Mutations in a Minibinder Against a Bacterial Cytochrome c

A lone tyrosine stood among the lysines and arginines of a largely helical site on cytochrome c from Pseudomonadota. This protein was the target for a minibinder of 94 residues. All structures and outcomes described here were computed predictions, untested by experiment.

Target sequence: MQRWRRVLVLIAGMSALSAASVHGAPPEDGKAVFERRQDTMKRMGRPLYLGIGRVVKGKAPYGPDTVTAAESVASLASTLDRALFPPGSNVAESKIKPEIFAASEHVDQLIAAVKTAAGKLVPVVRTGDRAAITAAYTAVADACNACHTEFRKEE

Starting binder sequence: MAKSALELAEDYKYMSPGERDKFKRKIREIMRKLKKGEKVPGFEGLSGPLLAVAKKLSEEEQDEFLEDFLDEILAVDAKSPEQLEAIIRKLLNR

Backbone model:
């Protein structure tokens, strides 16, 4: 709730003079939250599909980059939070169904499932066990699909 | 459907694995229609390239081709119908 825009007011003068004019986290408007949500989802695709998915499909070799990709998926998933889905972020460009905004606890459970599956992916990928990696990748896919199927608009 | 090529480039970036599978099935259905001589609204700019895929590849090969297509869209961050067509041509000529 303390999301104040710390746009400079020359009030405190001294700190504003020497520091960047934005020190506190400003309140995010809905479009900014929408863009951050989209950026997170966009960034997921490369490590998930190109980094791990192609290895699972036998189209790329397992190697250190596979582990790096798993860590990226887990890191991106760790930033998911119901706070990424405030009602004001459902701008015209948004692909999210409005039902998501009234389903707080359910959304928390779906997000937790993604975080859990993505977190478990990392140690499994480190083993190099192709069958286990495929199973862990599928678990991430299932968790992603559960939220997308329920709350993402169809084209 | 005139927005399909642009929407494809935009929507791809946010698809879950299940949405990718659903999309591949949709494109295979479009390719079947094109082989029958049907026009598919919204895919006019890709009809030639997709028909070439449908004529050259079996349905099993099409599924693998389409997975590679989606992967390539992501790899090059495709943003336009022209980029989509270029990817299809690249993959057919490998």
């Amino acid at each position: 709730m303390q999301r104040w825009r710390r746009v400079l007011v020359l009030i405190a003068g001294m700190s504003a003079l020497s520091a960047a004019s934005v020190h506190g986290a400003p309140p995010e408007d809905g479009k900014a939250v929408f863009e951050r949500r989209q950026d997170t989802m966009k960034r997921m695709g490369r490590p998930l599909y190109l980094g791990i998915g192609r290895v699972v499909k036998g189209k790329a070799p397992y190697g250190p980059d596979t582990v790096t990709a798993a860590e990226s998926v887990a890191s991106l998933a760790s930033t998911l939070d119901r706070a990424l889905f405030p009602p004001g972020s459902n701008v015209a460009e948004s692909k999210i169904k409005p039902e998501i905004f009234a389903a707080s606890e359910h959304v928390d459970q779906l997000i937790a499932a993604v975080k859990t599956a993505a977190g478990k992916l990392v140690p499994v990928v480190r083993t190099g066990d192709r069958a286990a990696i495929t199973a862990a990748y599928t678990a991430v896919a299932d968790a992603c699909n559960a939220c997308h199927t329920e709350f993402r608009k169809e084209e | 459907m005139a927005k399909s090529a642009l929407e494809l480039a935009e929507d791809y970036k946010y698809m879950s694995p299940g949405e990718r599978d659903k999309f591949k099935r949709k494109i295979r259905e479009i390719m079947r229609k094109l082989k029958k001589g049907e026009k598919v609204p919204g895919f006019e700019g890709l009809s030639g390239p997709l028909l070439a895929v449908a004529k050259k590849l079996s349905e099993e090969e099409q599924d693998e081709f389409l997975e590679d297509f989606l992967d390539e869209i992501l790899a090059v961050d495709a943003k336009s119908p022209e980029q989509l067509e270029a990817i299809i041509r690249k993959l057919l000529n490998r």

In the starting model, binder residues 11 to 22, running from the first helix through a loop into the second, lay against the target's Lys42, Tyr49 and the stretch from Ala141 to Glu155. The binder's fourth helix also reached Tyr49 and turned acidic side chains toward the target's Arg54, Lys57 and Lys59. Each variant was made from, and compared with, the best design so far, called the working design.

For the K13W variant, binding was expected to be far weaker than the starting design's. The binder's Lys13, in the first helix, had rested against the target's Lys42 despite their shared positive charge. Tryptophan removed that charge, but the binder could no longer be placed reliably, leaving no contacts to explain the loss. The mutation was dropped.

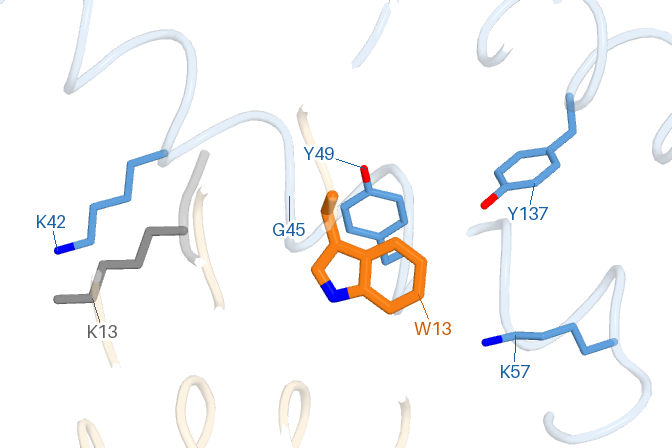
K13W is laid onto the earlier design's pose, with the old side chain gray, the new one orange, and target residues including Lys42 and Tyr49 blue. Dashes in these pictures mark polar contacts in a single prediction; only those that persist from model to model count as bonds in the text.

Once E19N+D68L was introduced, the design became a much weaker binder in the prediction, with no dependable pose. Glu19, in the binder's second helix, had hydrogen-bonded to the target's His148 and paired with Arg152, while Asp68, in its fourth, had formed salt bridges with the target's Arg54 and Lys59. Removing carboxylates opposite a basic surface plausibly did the harm, though neither mutation could be blamed alone. Both were discarded.

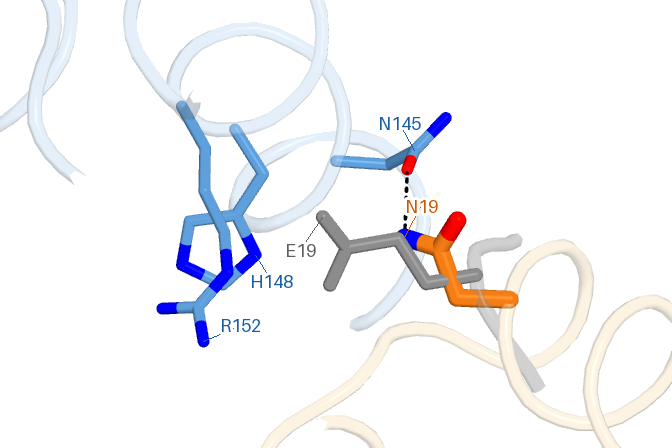
E19N is shown with the target's Asn145, His148 and Arg152.

By prediction, S16Y left the binder holding the target far less tightly, and it was rejected. The binder's loop residue Ser16 had nestled against the target's Cys144, Asn145 and His148, hydrogen-bonding to Asn145. Tyrosine reached the target's Tyr49 but gave up Asn145, and the binder's Glu19 lost its hydrogen bond to His148. The niche appeared to suit a small polar side chain.

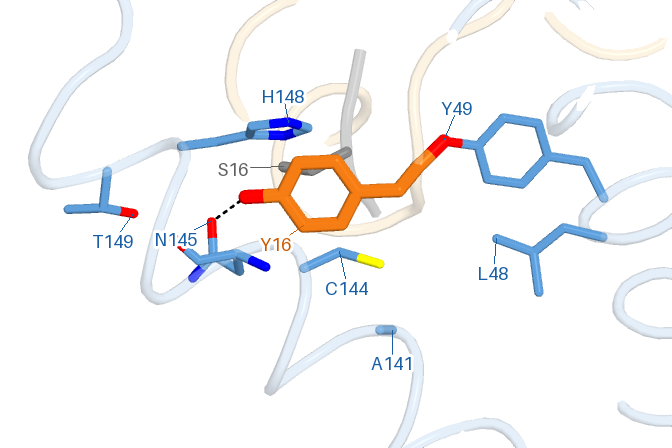
S16Y is shown among the target's Tyr49, Cys144, Asn145 and His148.

As far as modelled binding went, M15F+P17Y was severely detrimental and was not kept. In the binder's loop, Phe15 preserved methionine's backbone hydrogen bond to the target's Tyr49. At the start of the second helix, Pro17 had touched the target's Tyr49 and Ala141, whereas Tyr17 met only Ala141. The binder's Ser16 and Glu19 also parted from the target's Cys144 and His148, respectively, suggesting that one or both rings had unseated the segment.

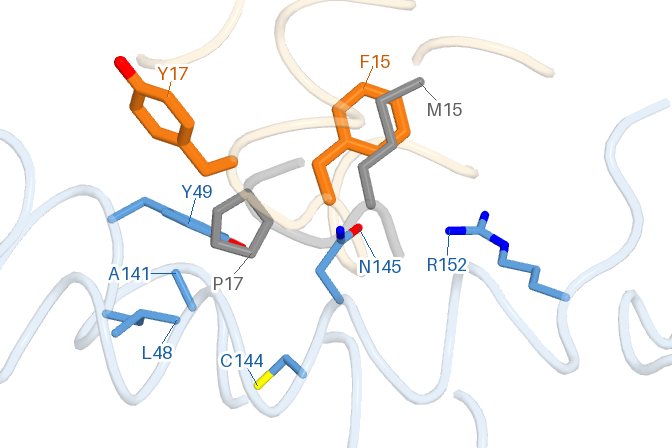
M15F+P17Y is shown with target residues including Tyr49, Ala141 and Cys144.

For the P17A variant, predicted binding was weaker than the working design's, so proline stayed. Alanine made a backbone hydrogen bond to the target's Tyr49 but lacked proline's packing against Tyr49 and Ala141, and the binder's Asp68 lost its salt bridge to the target's Arg54. The proline ring probably supplied both a nonpolar surface and a rigid start to the helix.

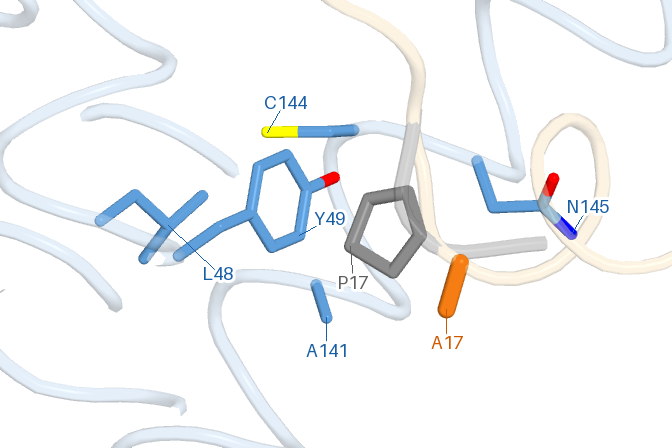
P17A is shown near the target's Tyr49, Ala141 and Asn145.

With K13D+Y14F in its first helix, the design became a far weaker predicted binder, and the pair was set aside. The binder's Lys13 had lain against the target's Lys42, and its Tyr14 against the target's Gln38, Met41 and Lys42. An aspartate might have attracted Lys42, and phenylalanine lacked only a hydroxyl, yet no trustworthy arrangement of the complex emerged. The cause remained unresolved.

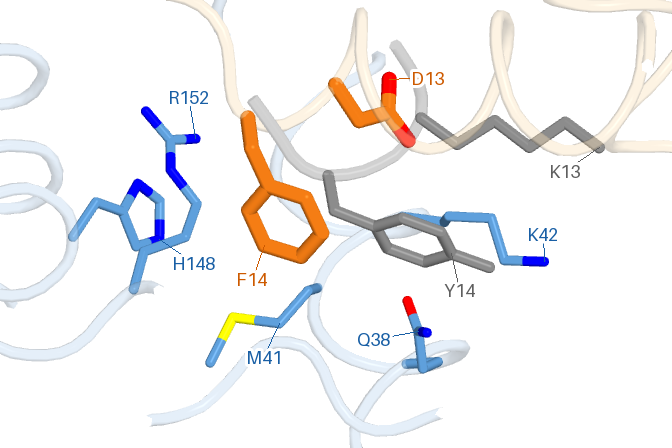
K13D+Y14F is shown with target residues including Gln38, Met41 and Lys42.

M15R probably left the binder holding the target about as tightly, according to the prediction. This loop position kept its backbone hydrogen bond to the target's Tyr49, and arginine added hydrogen bonds to the target backbone at Lys153 and Glu154. It also brought positive charge beside the target's Arg152, which exchanged the binder's Glu19 for Asp11 as its salt-bridge partner. Gains and losses seemed to cancel, and Met15 was retained.

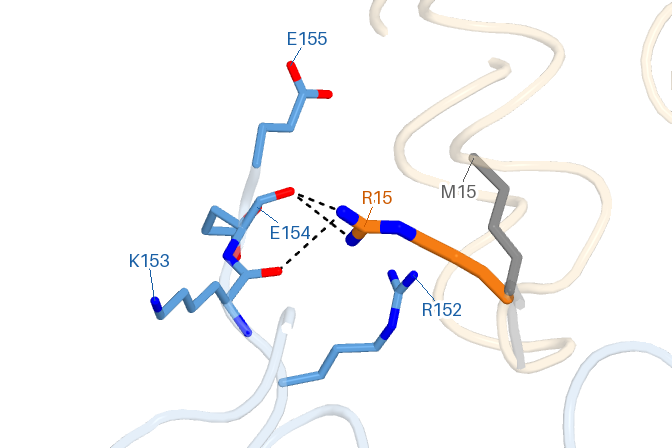
M15R is shown beside the target's Arg152, Lys153, Glu154 and Glu155.

For computed binding, Y14I was beneficial, and this variant became the working design. At the end of the binder's first helix, tyrosine had leaned on the target's Gln38, Met41 and Lys42. Isoleucine kept Met41 and Lys42 and traded Gln38 for Arg152, while the binder's Asp11 no longer sat near the target's like-charged Glu155. A compact, branched side chain may have fitted better between methionine and the aliphatic stems of the basic residues.

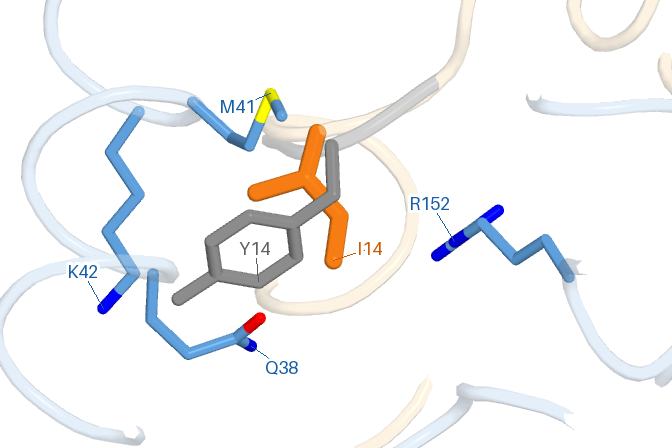
Y14I is shown with the target's Gln38, Met41, Lys42 and Arg152.

For the L74M variant, binding was expected to be weaker than the working design's, and leucine stayed. Leu74, in the binder's fourth helix, had covered the target's Gly45, Tyr49 and Leu50 and made a backbone hydrogen bond to Arg46. Methionine kept all of this and also packed against Arg46, so the contacts did not explain the decline. Ordering a more flexible side chain may have carried a cost.

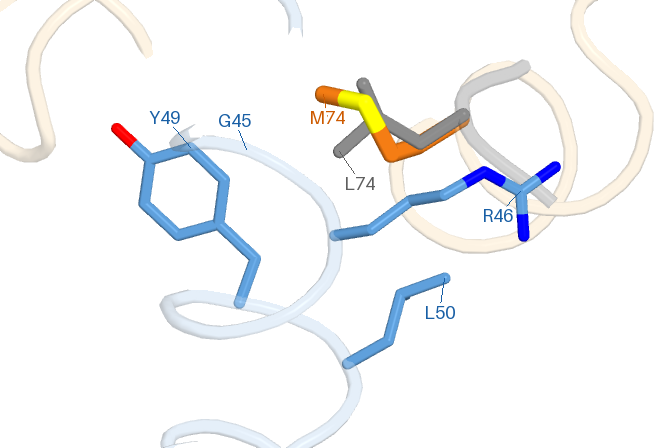
L74M is shown with the target's Gly45, Arg46, Tyr49 and Leu50.

Once E19R+E64R was introduced, the design became a much weaker binder in the model and had no reliable placement. The binder's Glu19 had engaged the target's His148 and Arg152, and Glu64, in its fourth helix, had lain against the target's Lys59. Both reversals set positive charge opposite positive charge, making repulsion a reasonable inference, though their shares were unknown. Neither was carried forward.

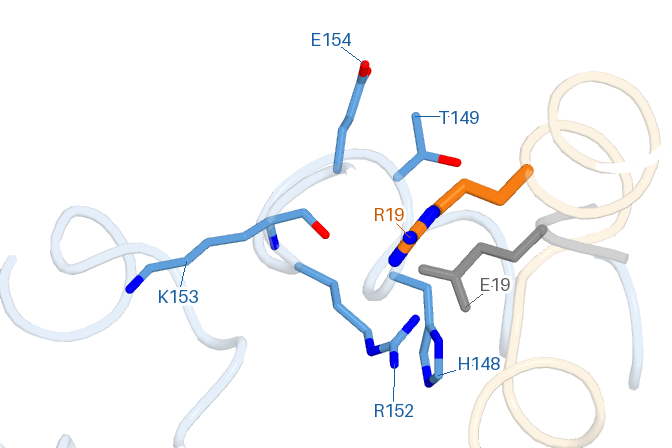
E19R is laid onto the earlier design's pose near the target's His148, Arg152 and Glu154.

S4T+Y12S was predicted to leave the binder gripping the target more tightly, and both mutations joined Y14I in the working design. Neither position 4, in the binder's opening loop, nor position 12, in its first helix, touched the target steadily before or after. The binder's Asp11 switched its salt bridge from the target's Lys95 to Arg152. An indirect effect on the first helix was possible, but the contacts offered no clear explanation, and neither mutation could be credited alone.

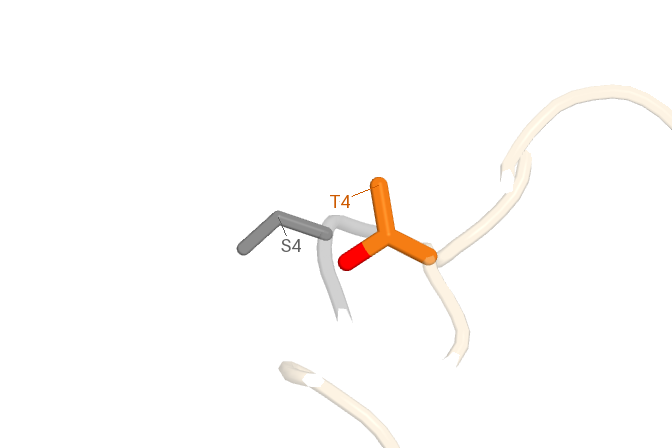
S4T is shown with no target residue close enough to be drawn.

In terms of predicted binding, P17M was strongly detrimental and was rejected. Methionine kept proline's contacts with the target's Tyr49 and Ala141, reached Tyr137, and made backbone hydrogen bonds to Tyr49 and Asn145. However, the binder's Met15 lost its own bond to Tyr49, and its Ser16 left the target's Cys144. Taken with P17A, this suggested that proline's shape mattered more than added contacts.

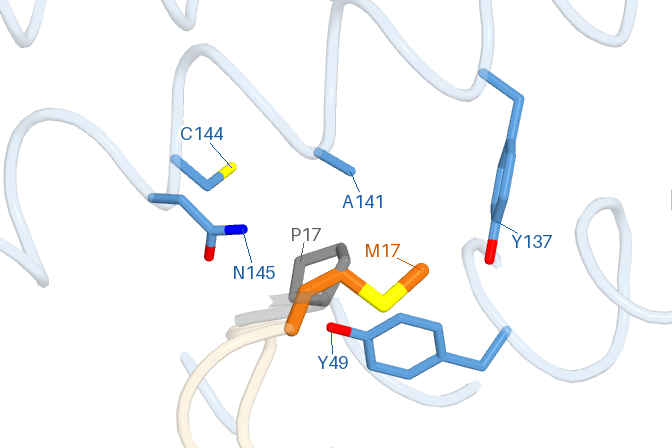
P17M is shown among the target's Tyr49, Tyr137, Ala141 and Asn145.

For the E19M+V76L variant, computed binding was far weaker than the working design's, and both mutations were dropped. The binder's Met19 lay against the target's Arg152 but could reproduce neither glutamate's salt bridge there nor its hydrogen bond to His148. Position 76, in the binder's fourth helix, only grazed the target's Arg46 with either side chain. The binder shifted on the target, plausibly for want of the carboxylate, although V76L could have contributed.

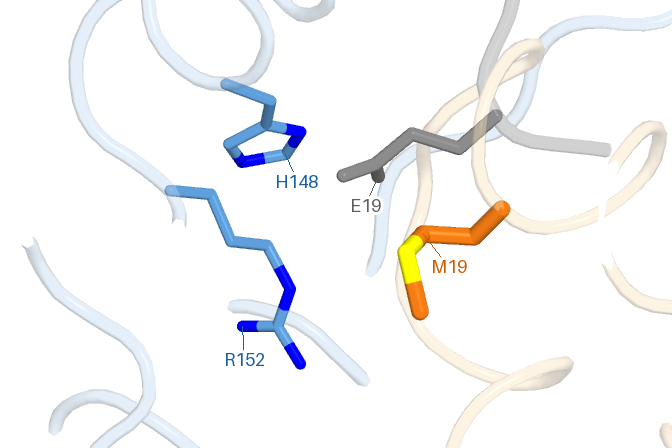
E19M is shown with the target's His148 and Arg152.

Once E67N was introduced, the design became a far weaker predicted binder, so glutamate stayed. Glu67, in the binder's fourth helix, had lain along the target's Lys57 and formed a salt bridge with it, whereas neutral asparagine found no lasting partner. Farther away, the binder's Ile14 lost the target's Arg152, and its Met15 lost the hydrogen bond to the target's Tyr49. The charge pair apparently helped to position the whole interface.

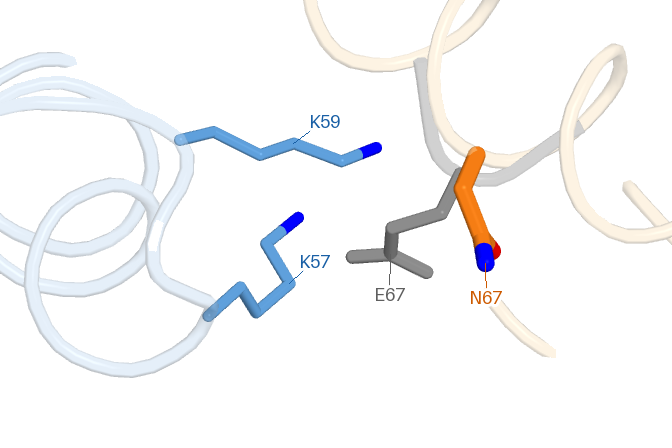
E67N is shown with the target's Lys57 and Lys59.

In the prediction, I14T+E67D left the binder attached about as tightly, and the working design was unchanged. The binder's Thr14 still rested on the target's Met41 and Lys42, and hydrogen-bonded to Arg152 where isoleucine had packed against it. The binder's Asp67 kept the salt bridge to the target's Lys57 and added one to Lys59. Preserving branched shape and negative charge seemed sufficient, although opposing effects could have cancelled.

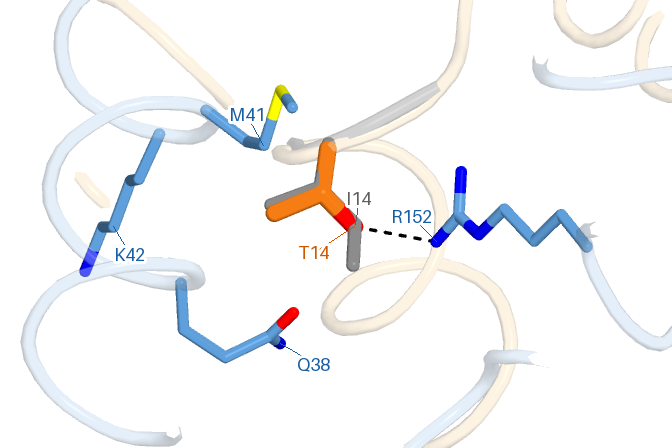
I14T is shown with the target's Gln38, Met41, Lys42 and Arg152.

As far as modelled binding went, R20N was highly detrimental and was discarded. Arg20, in the binder's second helix, had lain against the target's Tyr49, despite the nearby positive charge of Lys57. Asparagine scarcely reached the tyrosine, and the binder's Asp11 and Glu64 lost their salt bridges to the target's Arg152 and Lys59, respectively. Arginine's long reach was probably worth more than relief from repulsion.

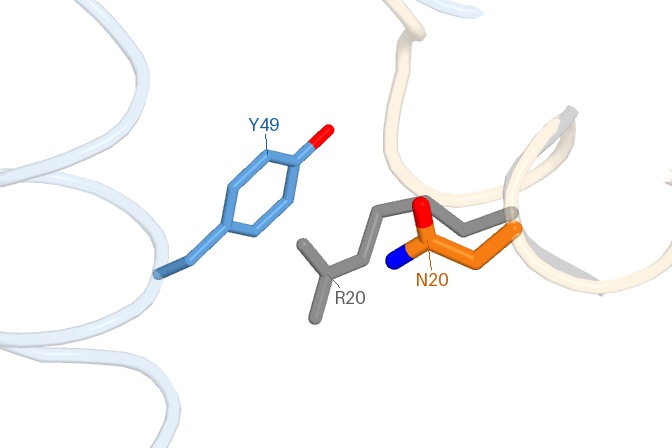
R20N is shown beside the target's Tyr49.

For the I14V variant, binding was expected to be on par with the working design's, and isoleucine remained. Valine, shorter by one carbon, held on to the target's Met41 and Lys42 but no longer reached Arg152. That contact therefore looked dispensable as long as a compact, branched residue occupied the binder's position 14.

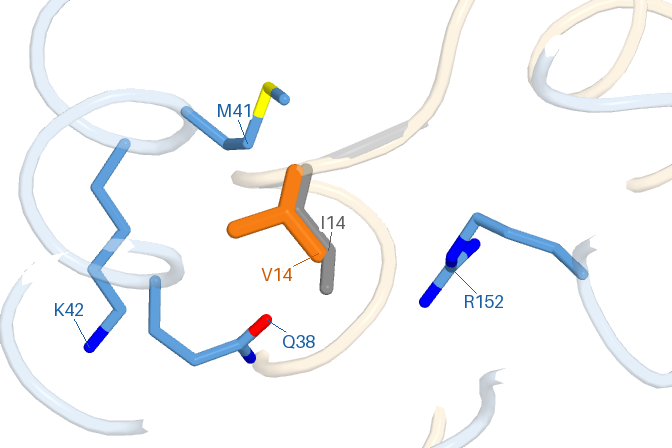
I14V is shown with the target's Gln38, Met41, Lys42 and Arg152.

With E19R+K26H in its second helix, the design became a much weaker binder by prediction, and the pair was not adopted. The binder's Arg19 hydrogen-bonded to the target backbone at Lys153, but it abandoned His148 and faced Arg152 with a like charge. The binder's His26 lost lysine's glancing contact with the target's Glu155, and its Ile14 came away from the target's Met41 and Lys42. Charge reversal was the likelier cause, though it was not isolated.

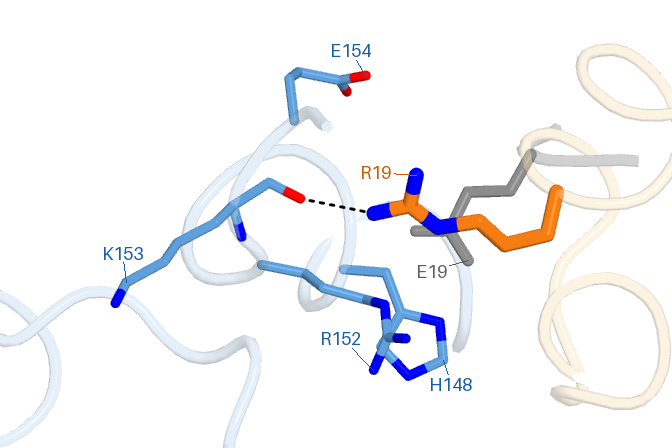
E19R is shown with the target's His148, Arg152, Lys153 and Glu154.

The best design overall carried S4T+Y12S+Y14I. It was predicted to bind far better than the starting design, and its interface was modelled with confidence.

Final binder sequence: MAKTALELAEDSKIMSPGERDKFKRKIREIMRKLKKGEKVPGFEGLSGPLLAVAKKLSEEEQDEFLEDFLDEILAVDAKSPEQLEAIIRKLLNR

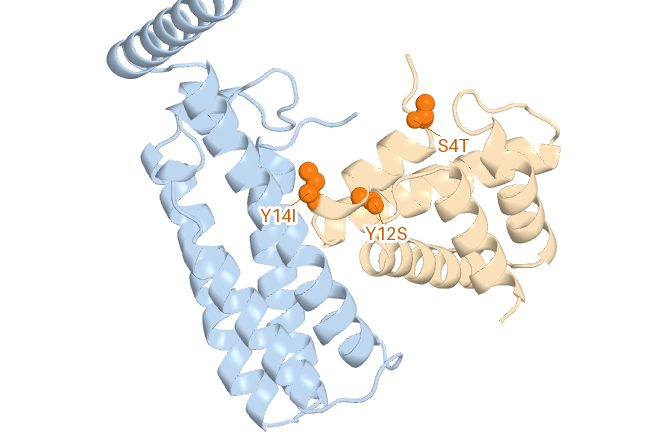
The whole final complex is shown with the target pale blue, the binder pale orange, and the side chains that differ from the start as orange spheres.

Taken together, the predictions favored a binder that enclosed the target's Tyr49 and met the surrounding positive charges with carboxylates. Around the tyrosine, they preferred the binder's rigid Pro17, long Arg20 and aliphatic Leu74, with small, polar Ser16 beside the target's Asn145. Binder position 14 did best with a compact, branched side chain against the target's Met41 and Lys42, while position 15, which bonded through its backbone, tolerated arginine. The binder's Thr4 and Ser12 were favored as a pair, for reasons that stayed unclear.

Among the charges, the predictions favored an acid at binder position 67 opposite the target's Lys57, and glutamate at position 19 opposite the target's His148 and Arg152, although Glu19 was only ever replaced alongside another mutation. The binder's Glu64, Asp68 and Asp71 completed the acidic face toward the target's Arg54 and Lys59. The changes to avoid, on this computed evidence, were neutralizing or reversing those acids, placing large aromatic rings at binder positions 13 or 16, and replacing the side chains fitted around the target's Tyr49, even when the substitute offered additional contacts.